# Designing a minibinder for a Salinisphaera phage tail assembly protein

The starting design is a 72-residue helical minibinder that rests against a phage tail assembly protein from Salinisphaera. Every structure and binding effect described here is inferred by computation, not observed in an experiment.

Target sequence: MEQVNDVTVRFERDEEIDREQLKVALPATIVVGLISPKEFGGERRTELTFEEATGEHIEKINKAGNERAQHEVAMRVIGECCGLGPNEVKALGGRDIARLSDVLGYFLGSESAPTDSAGR

Starting binder: FNFFAFGFFMYMAAEEIKDNGEPNNFTEEDFREAFPKAPPKYVEMYREFLTAALNGDEARVDELFKEVAAEQ

This is the structural model for those sequences.
């Protein structure tokens, strides 16, 4: 049975990203409350909405020539999924960067779902 | 421990050092706050990474990226 329901999971600014919860809920959209809110274009952002990474995003990461380059591409992918340019991503606090990286990791894992799909 | 996020933090620090001469939002203290459960050896590895990046030791920087990627 195909999943036809778009699930959104929300992590408040004081919550760690729970990869186990994500593996159960399988959300296509994740809202991440920022530990360190930022102003972008005169707008104060207290949260980001991370939309699902596409197959094209994942291909770009996989085609990067080395590990450092993969993270450069990943930074741009995070930006595209959250509606931010690269400089805006770089302006985020380190704790929020780590949390967004966890979210990206979840989406990258969903794109390579195991063939047996046991218990999922 | 999320080794991809570790590598991403290293990338951001290296870019800040390249652009501004300082790690800015990606100091060792910022790393400790972002990865409070990191085993001590990875905190030490990050400090070594920052030293290499600040010294312009690109060979060591690249080696450390590979080491973190291999921990997967």

The binder's first helix lays Phe4, Phe8, Phe9, Tyr11 and Met12 across a largely nonpolar target surface that includes His71, Ala74, Met75, Ile78, Gly94 and Ile97. Binder Phe26 reaches in from a loop. Around the edge, binder Glu15 pairs with target Lys90, and binder Glu58 and Asp62 pair with target Arg68.

Replacements always refer to the binder. Each design is built on, and compared with, the best so far, called the incumbent.

## Design 1

Is p.Phe4Thr/p.Phe8Gln predicted to bind at least as well as the incumbent?

Result: Yes, it roughly matches it, and the starting design stays. In the first helix, Thr4 only grazes target His71. Gln8 hydrogen-bonds to His71 but gives up target Ala74, Ile78 and Ile97. New packing by binder Met12 and Phe65 may offset these losses and that of the Glu15 salt bridge.

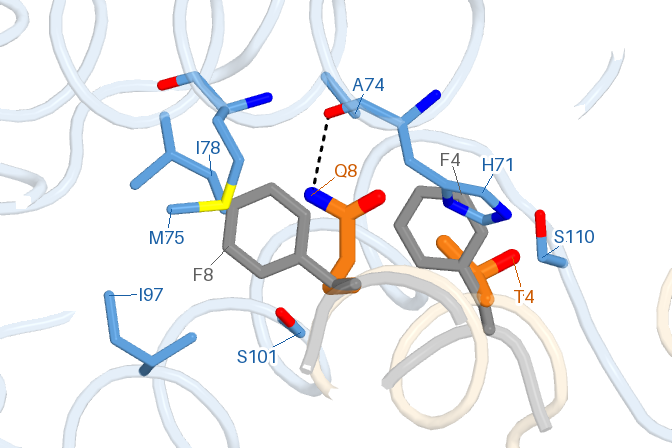
The p.Phe4Thr/p.Phe8Gln replacements near target His71, Met75 and Ser101, with old side chains gray, new ones orange and target residues blue. Only one of the repeated predictions is pictured each time, with dashes for its possible hydrogen bonds; the text counts only contacts that most of the models share.

## Design 2

Does p.Glu58Pro/p.Asp62Glu tend to improve or spoil predicted binding?

Result: It tends to improve it, and becomes the incumbent. Both fourth-helix positions lose their salt bridges to target Arg68, and Glu62 sits near the like-charged target Glu67. Binder Asn25 gains a hydrogen bond to the backbone of target Leu92, but other contacts are lost, so the interface does not readily explain the gain.

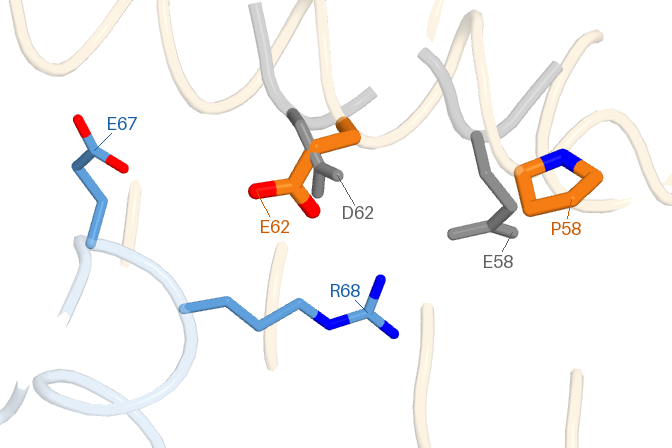
The p.Glu58Pro/p.Asp62Glu replacements with target Glu67 and Arg68.

## Design 3

Which way does predicted affinity move with p.Ala5Lys/p.Glu62Asp?

Result: Sharply upward, and both replacements are carried forward. In the first helix, Ala5 hardly reaches target Ser101, whereas Lys5 lies against target Ala98 and forms a salt bridge with target Asp102, which loses its hydrogen bond to binder Asn2. Asp62 recovers its bridge to target Arg68. Better charge matching at both sites is a plausible cause, though their shares cannot be separated.

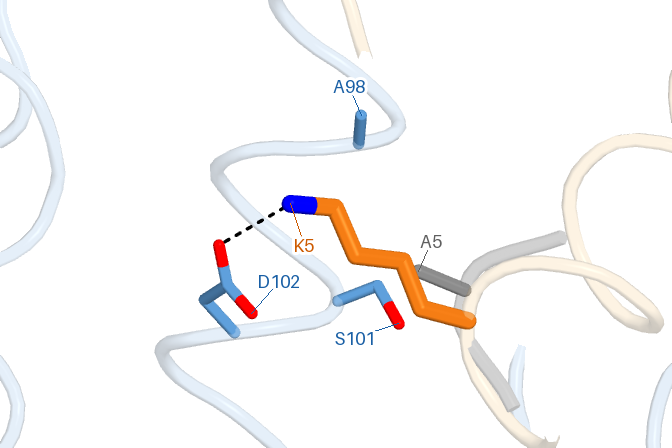
The p.Ala5Lys replacement with target Ala98, Ser101 and Asp102.

## Design 4

Should p.Glu15His/p.Phe26Met/p.Ala69Leu be expected to bind worse than the incumbent?

Result: Yes, far worse, and the model cannot place the binder reliably. The replacements remove the acid paired with target Lys90, take the ring off target Gly94 and Ile97, and add bulk beside target Glu67. Any of these could be responsible.

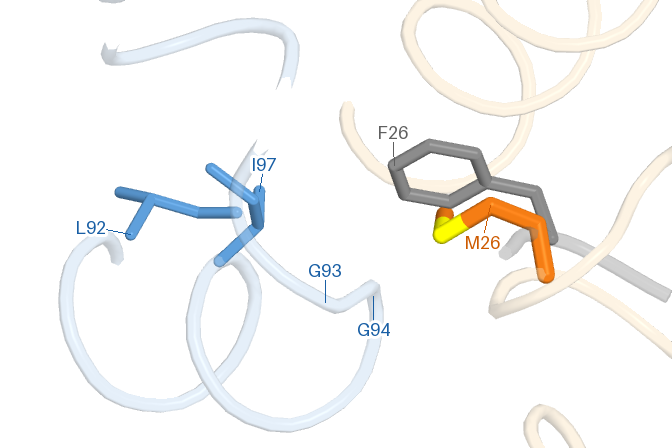
The p.Phe26Met replacement with target Gly94 and Ile97.

## Design 5

Does p.Phe4Met/p.Glu33Arg at least equal the incumbent in predicted binding?

Result: Yes, it draws level, without displacing it. Met4 only brushes target His71, where Phe4 also reaches target Gln70. In the second helix, Arg33 still lies against target Arg95, but like charges replace a salt bridge. Neither original contact appears essential.

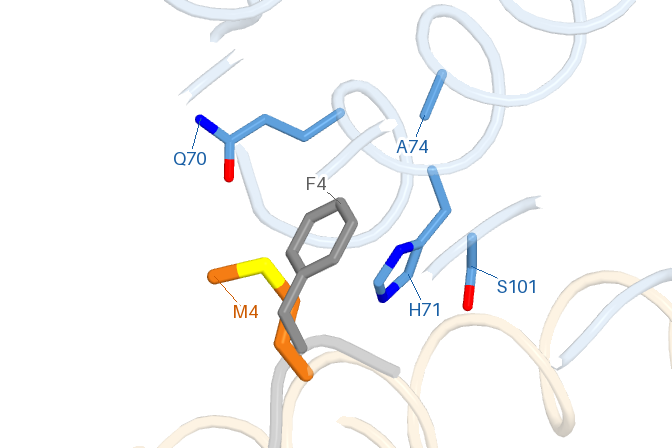
The p.Phe4Met replacement with target Gln70 and His71.

## Design 6

Is p.Phe26Tyr/p.Arg47Lys/p.Phe65Tyr likely to help or harm modelled binding?

Result: It tends to harm it. Tyr26 keeps the packing on target Gly94 and Ile97 and adds a hydrogen bond to the backbone of target Leu92. Tyr65, in the fourth helix, adds bonds to target His71 and the Glu67 backbone. Position 47 makes no lasting contact either way. The new bonds may not repay the cost of taking hydroxyl groups out of water.

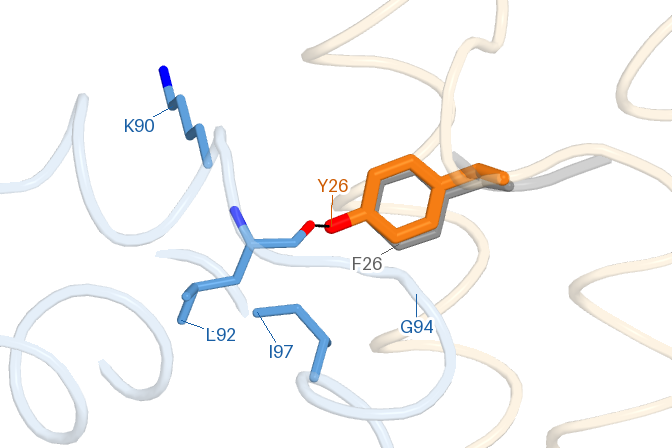
The p.Phe26Tyr replacement with target Leu92, Gly94 and Ile97.

## Design 7

In which direction does p.Phe9Tyr/p.Glu33Asn shift computed affinity?

Result: Downward. Tyr9 covers target Gly94 as Phe9 does, while Asn33 touches target Arg95 without a salt bridge. Design 5 loses that bridge at no net cost, so suspicion falls on the added hydroxyl at position 9, although the contacts reveal no specific problem.

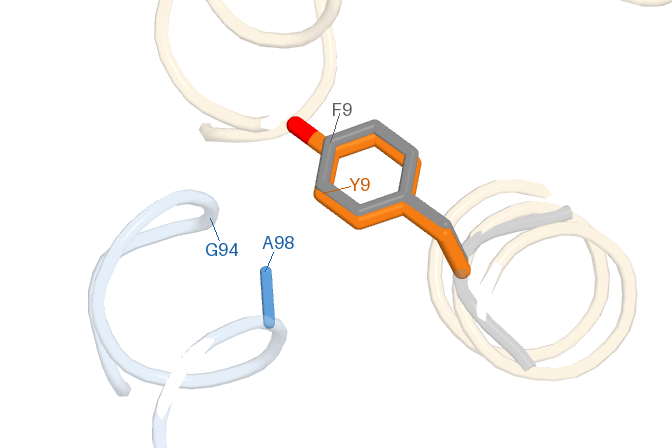
The p.Phe9Tyr replacement with target Gly94 and Ala98.

## Design 8

Is p.Phe4Leu/p.Phe9Gln/p.Lys66Arg predicted to be a weaker binder than the incumbent?

Result: Yes, much weaker, with no trustworthy bound arrangement. Position 4 has already tolerated other residues, and Lys66 scarcely meets target Glu67. The likeliest cause is therefore Gln9, which substitutes a flexible polar chain for the ring covering target Gly94.

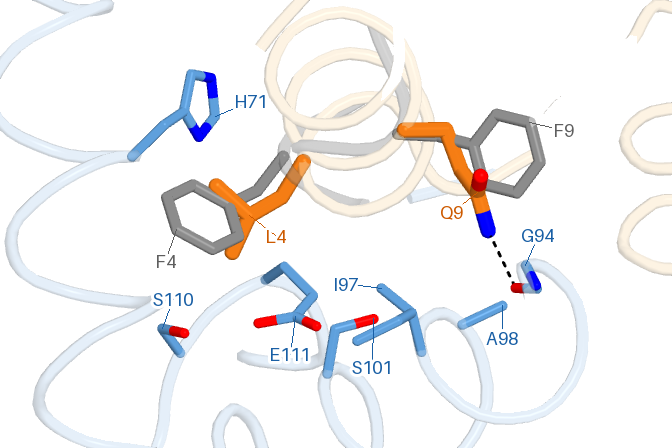
The p.Phe4Leu/p.Phe9Gln replacements with target His71, Gly94 and Ala98.

## Design 9

Does predicted binding for p.Phe8Tyr/p.Glu15Lys reach the incumbent's level?

Result: No, it falls far short, and the docking is uncertain. Phe8 nestles among target Ala74, Met75, Ile78 and Ile97, where a longer, hydroxyl-tipped ring may not fit. Lys15 also puts a positive charge where the binder pairs with target Lys90. Either could contribute.

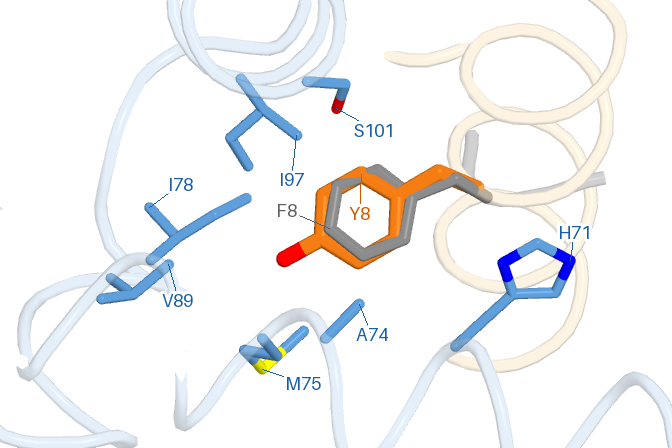
The p.Phe8Tyr replacement with target His71, Met75, Ile78 and Ile97.

## Design 10

Does p.Tyr11Ile/p.Asp62Glu tend to strengthen or weaken predicted binding?

Result: It weakens it greatly, leaving no dependable model of the complex. Tyr11 spans target His71 and Glu72, which the shorter, branched isoleucine may be unable to do. Glu62 is compatible with docking in design 2, which points toward Ile11, but disturbing the bridge to target Arg68 may also matter.

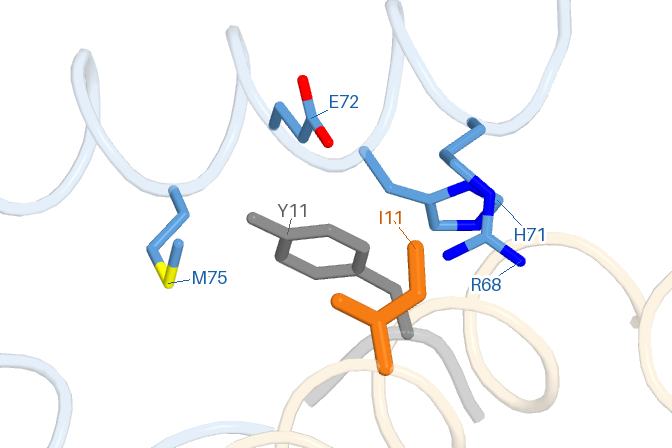
The p.Tyr11Ile replacement with target His71 and Glu72.

## Design 11

Where does predicted affinity go with p.Phe8Ser/p.Ala34Thr?

Result: Steeply downward. Ser8 hydrogen-bonds to target His71 but abandons the nonpolar pocket, probably leaving a gap. In the second helix, Thr34 only skims target Arg95, against which Ala34 sits snugly. Binder Asn25 also loses contact with target Leu92 and Gly93, and gains elsewhere do not compensate.

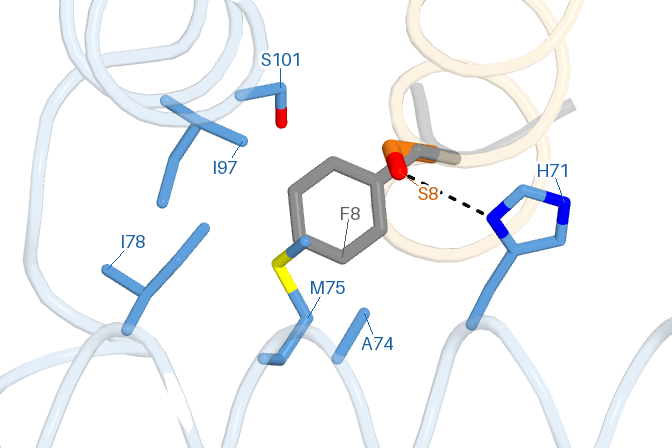
The p.Phe8Ser replacement with target His71, Met75, Ile78 and Ile97.

## Design 12

Should we expect poorer binding from p.Ala34Leu/p.Lys66Gly?

Result: Yes, far poorer. Leu34 keeps target Arg95 and adds Ala98, but binder Glu33 stops packing against Arg95. Gly66 loses only a faint contact with target Glu67. These small shifts hardly explain the drop; crowding at position 34 or glycine destabilizing the fourth helix might.

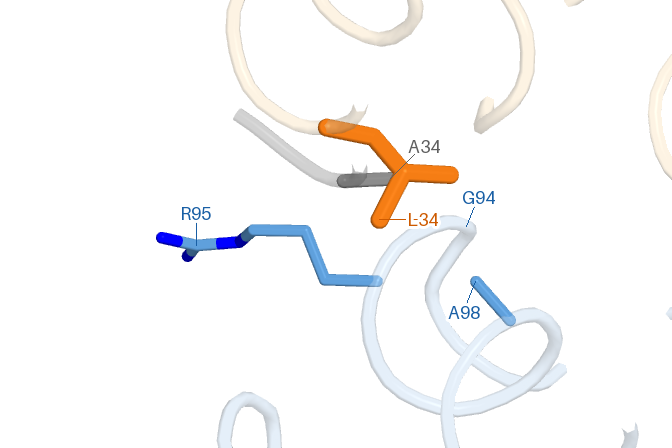
The p.Ala34Leu replacement with target Arg95 and Ala98.

## Design 13

Is p.Phe8Thr/p.Met12Leu/p.Phe65Glu a match for the incumbent in predicted binding?

Result: No, it is far behind. Thr8 bonds to target His71 and touches Met75 but leaves the rest of the pocket. Leu12 keeps target Met75 and Ile97 while losing Lys90, and Glu65 gives up target Glu67 and Arg68. The combined loss of packing is a likely cause.

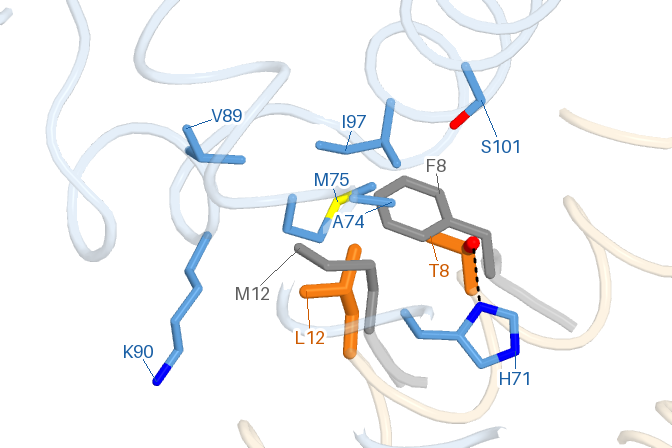
The p.Phe8Thr/p.Met12Leu replacements with target His71, Met75, Lys90 and Ile97.

## Design 14

Does p.Phe4Trp/p.Ala69Ser improve or spoil computed binding?

Result: It seems to do neither, so the incumbent stays. Trp4 hydrogen-bonds to target Gln70 and extends its packing to target Ala74, Ser117 and Ala118. In the fourth helix, Ser69 trades packing on target Glu67 for a hydrogen bond. Extra contacts at these edges apparently add little.

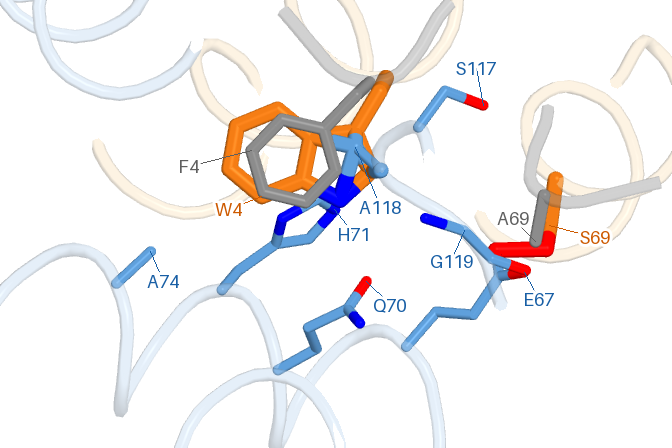
The p.Phe4Trp/p.Ala69Ser replacements with target Glu67, Gln70, His71 and Ser117.

## Design 15

Which way does p.Asn25Gly/p.Thr27Ser/p.Phe65Leu move predicted affinity?

Result: Upward, and all three replacements enter the incumbent. In the loop, Gly25 loses contact with target Leu92 and Gly93 but keeps the backbone-to-backbone hydrogen bond with Gly94. Position 27 still has no persistent contact, and Leu65 leaves target Arg68 and only grazes Glu67. Binder Asp30 gains a salt bridge to target Arg95. Glycine may let the loop settle more comfortably, but no replacement can be credited alone.

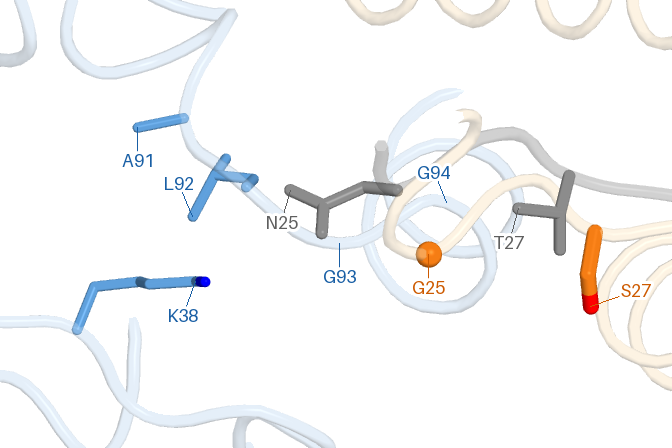
The p.Asn25Gly/p.Thr27Ser replacements with target Leu92, Gly93 and Gly94.

## Design 16

Is p.Phe8Leu/p.Glu16Leu expected to bind worse than the incumbent?

Result: No, about the same, and it is not adopted. Leu8 retains only target His71 and Ile97, while Leu16 packs against target Lys90, which Glu16 hardly reaches. Binder Asp19 gains a bridge to Lys90 as Asp30 loses its bridge to target Arg95. The gains around Lys90 may balance the emptier pocket.

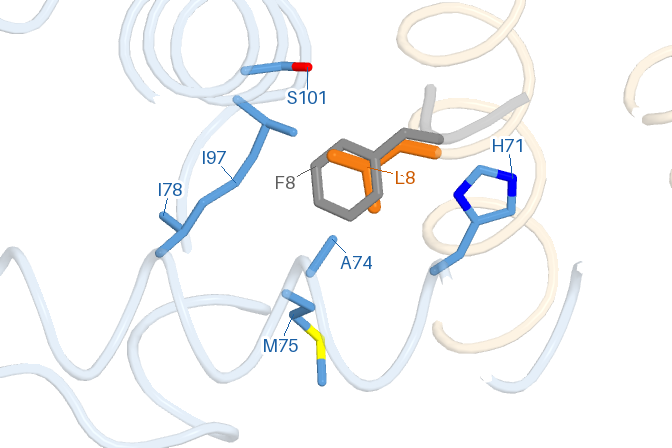
The p.Phe8Leu replacement with target His71, Met75 and Ile97.

## Design 17

Does p.Lys5Tyr/p.Phe26Gln/p.Gln72His keep up with the incumbent in predicted binding?

Result: No, it falls far short and finds no convincing placement. Tyr5 cannot form the salt bridge to target Asp102, and Gln26 removes the ring from target Gly94 and Ile97. Both seem likelier causes than the change at the binder's terminal Gln72, which only brushes target Gln70.

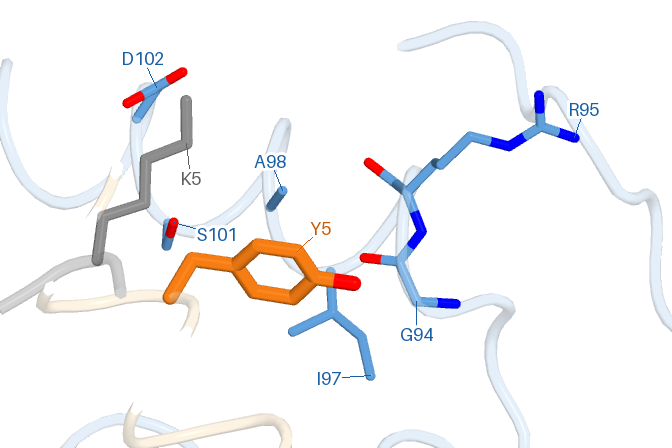
The p.Lys5Tyr replacement with target Ala98 and Asp102.

## Design 18

Does p.Phe26Met/p.Lys66Tyr tend to help or spoil predicted binding?

Result: It spoils it markedly. Met26 keeps target Ile97 but uncovers Gly94, Tyr66 makes less contact with target Glu67 than Lys66 does, and the bridge from binder Asp30 to target Arg95 disappears. Glycine has no side chain, so a flat ring may suit its exposed backbone better than methionine does.

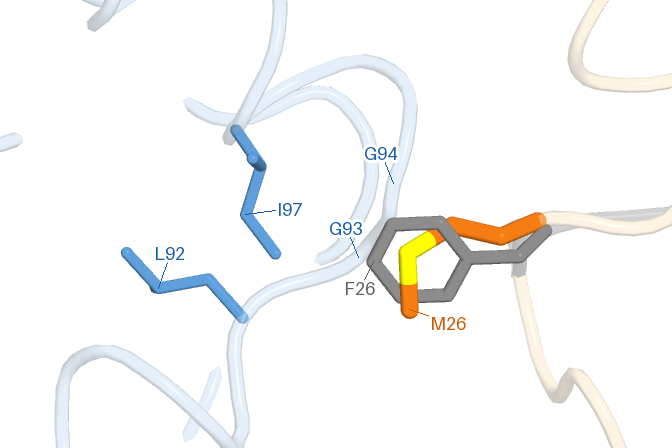
The p.Phe26Met replacement with target Gly94 and Ile97.

## Design 19

How does computed affinity respond to p.Phe4Thr/p.Phe9His/p.Phe26His?

Result: It falls steeply, and the binder's position becomes uncertain. Thr4 is tolerated in design 1, which directs attention to the two rings over target Gly94. Histidine is flat but smaller and more polar than phenylalanine, suggesting that this patch needs a nonpolar cover as well as a flat one.

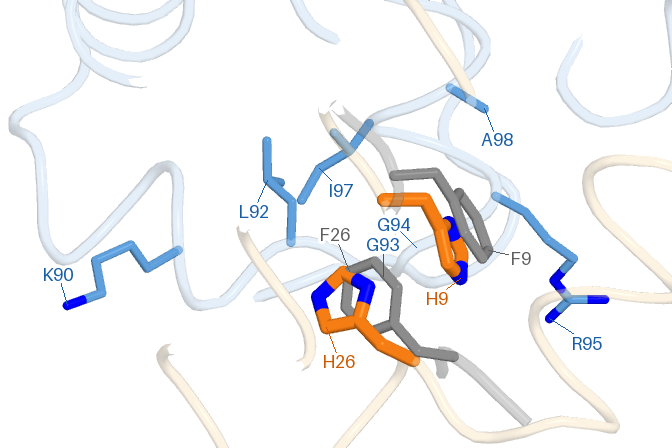
The p.Phe9His/p.Phe26His replacements with target Gly94, Ile97 and Ala98.

## The best design

Design 15 is the best overall, with a confidently modelled interface and far better predicted binding than the start. It carries p.Ala5Lys/p.Asn25Gly/p.Thr27Ser/p.Glu58Pro/p.Phe65Leu.

Final binder: FNFFKFGFFMYMAAEEIKDNGEPNGFSEEDFREAFPKAPPKYVEMYREFLTAALNGDPARVDELLKEVAAEQ

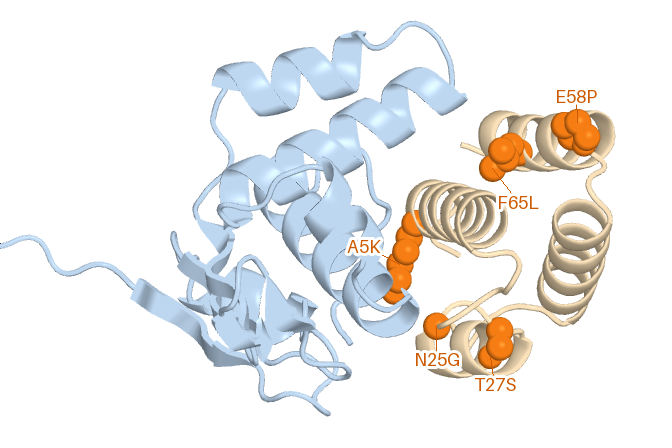
The final complex, with the target pale blue, the binder pale orange and side chains that differ from the start as orange spheres.

## What this target wants

Because replacements come in groups, preferences at single positions are inferences. The predictions favor a nonpolar core, with binder Phe9 and Phe26 covering target Gly94, Tyr11 against target His71 and Glu72, and Met12 reaching target Met75 and Ile97. Binder Phe8 fills the neighboring pocket; leucine and glutamine there appear in designs that hold level, while serine, threonine and tyrosine appear in much poorer ones.

Around that core, the predictions favor matched charges, with binder Lys5 facing target Asp102, Asp62 facing target Arg68, and Glu15 facing target Lys90. Binder Asp30 and Glu33 pair with target Arg95, though each bridge seems dispensable. The best design also has glycine at 25, bonded through its backbone to target Gly94, and keeps Ala34 and Lys66. Binder position 4 accepts varied side chains.

The predictions argue against replacing Phe9 or Phe26, enlarging Ala34, or giving up core packing for a hydrogen bond from a small polar side chain.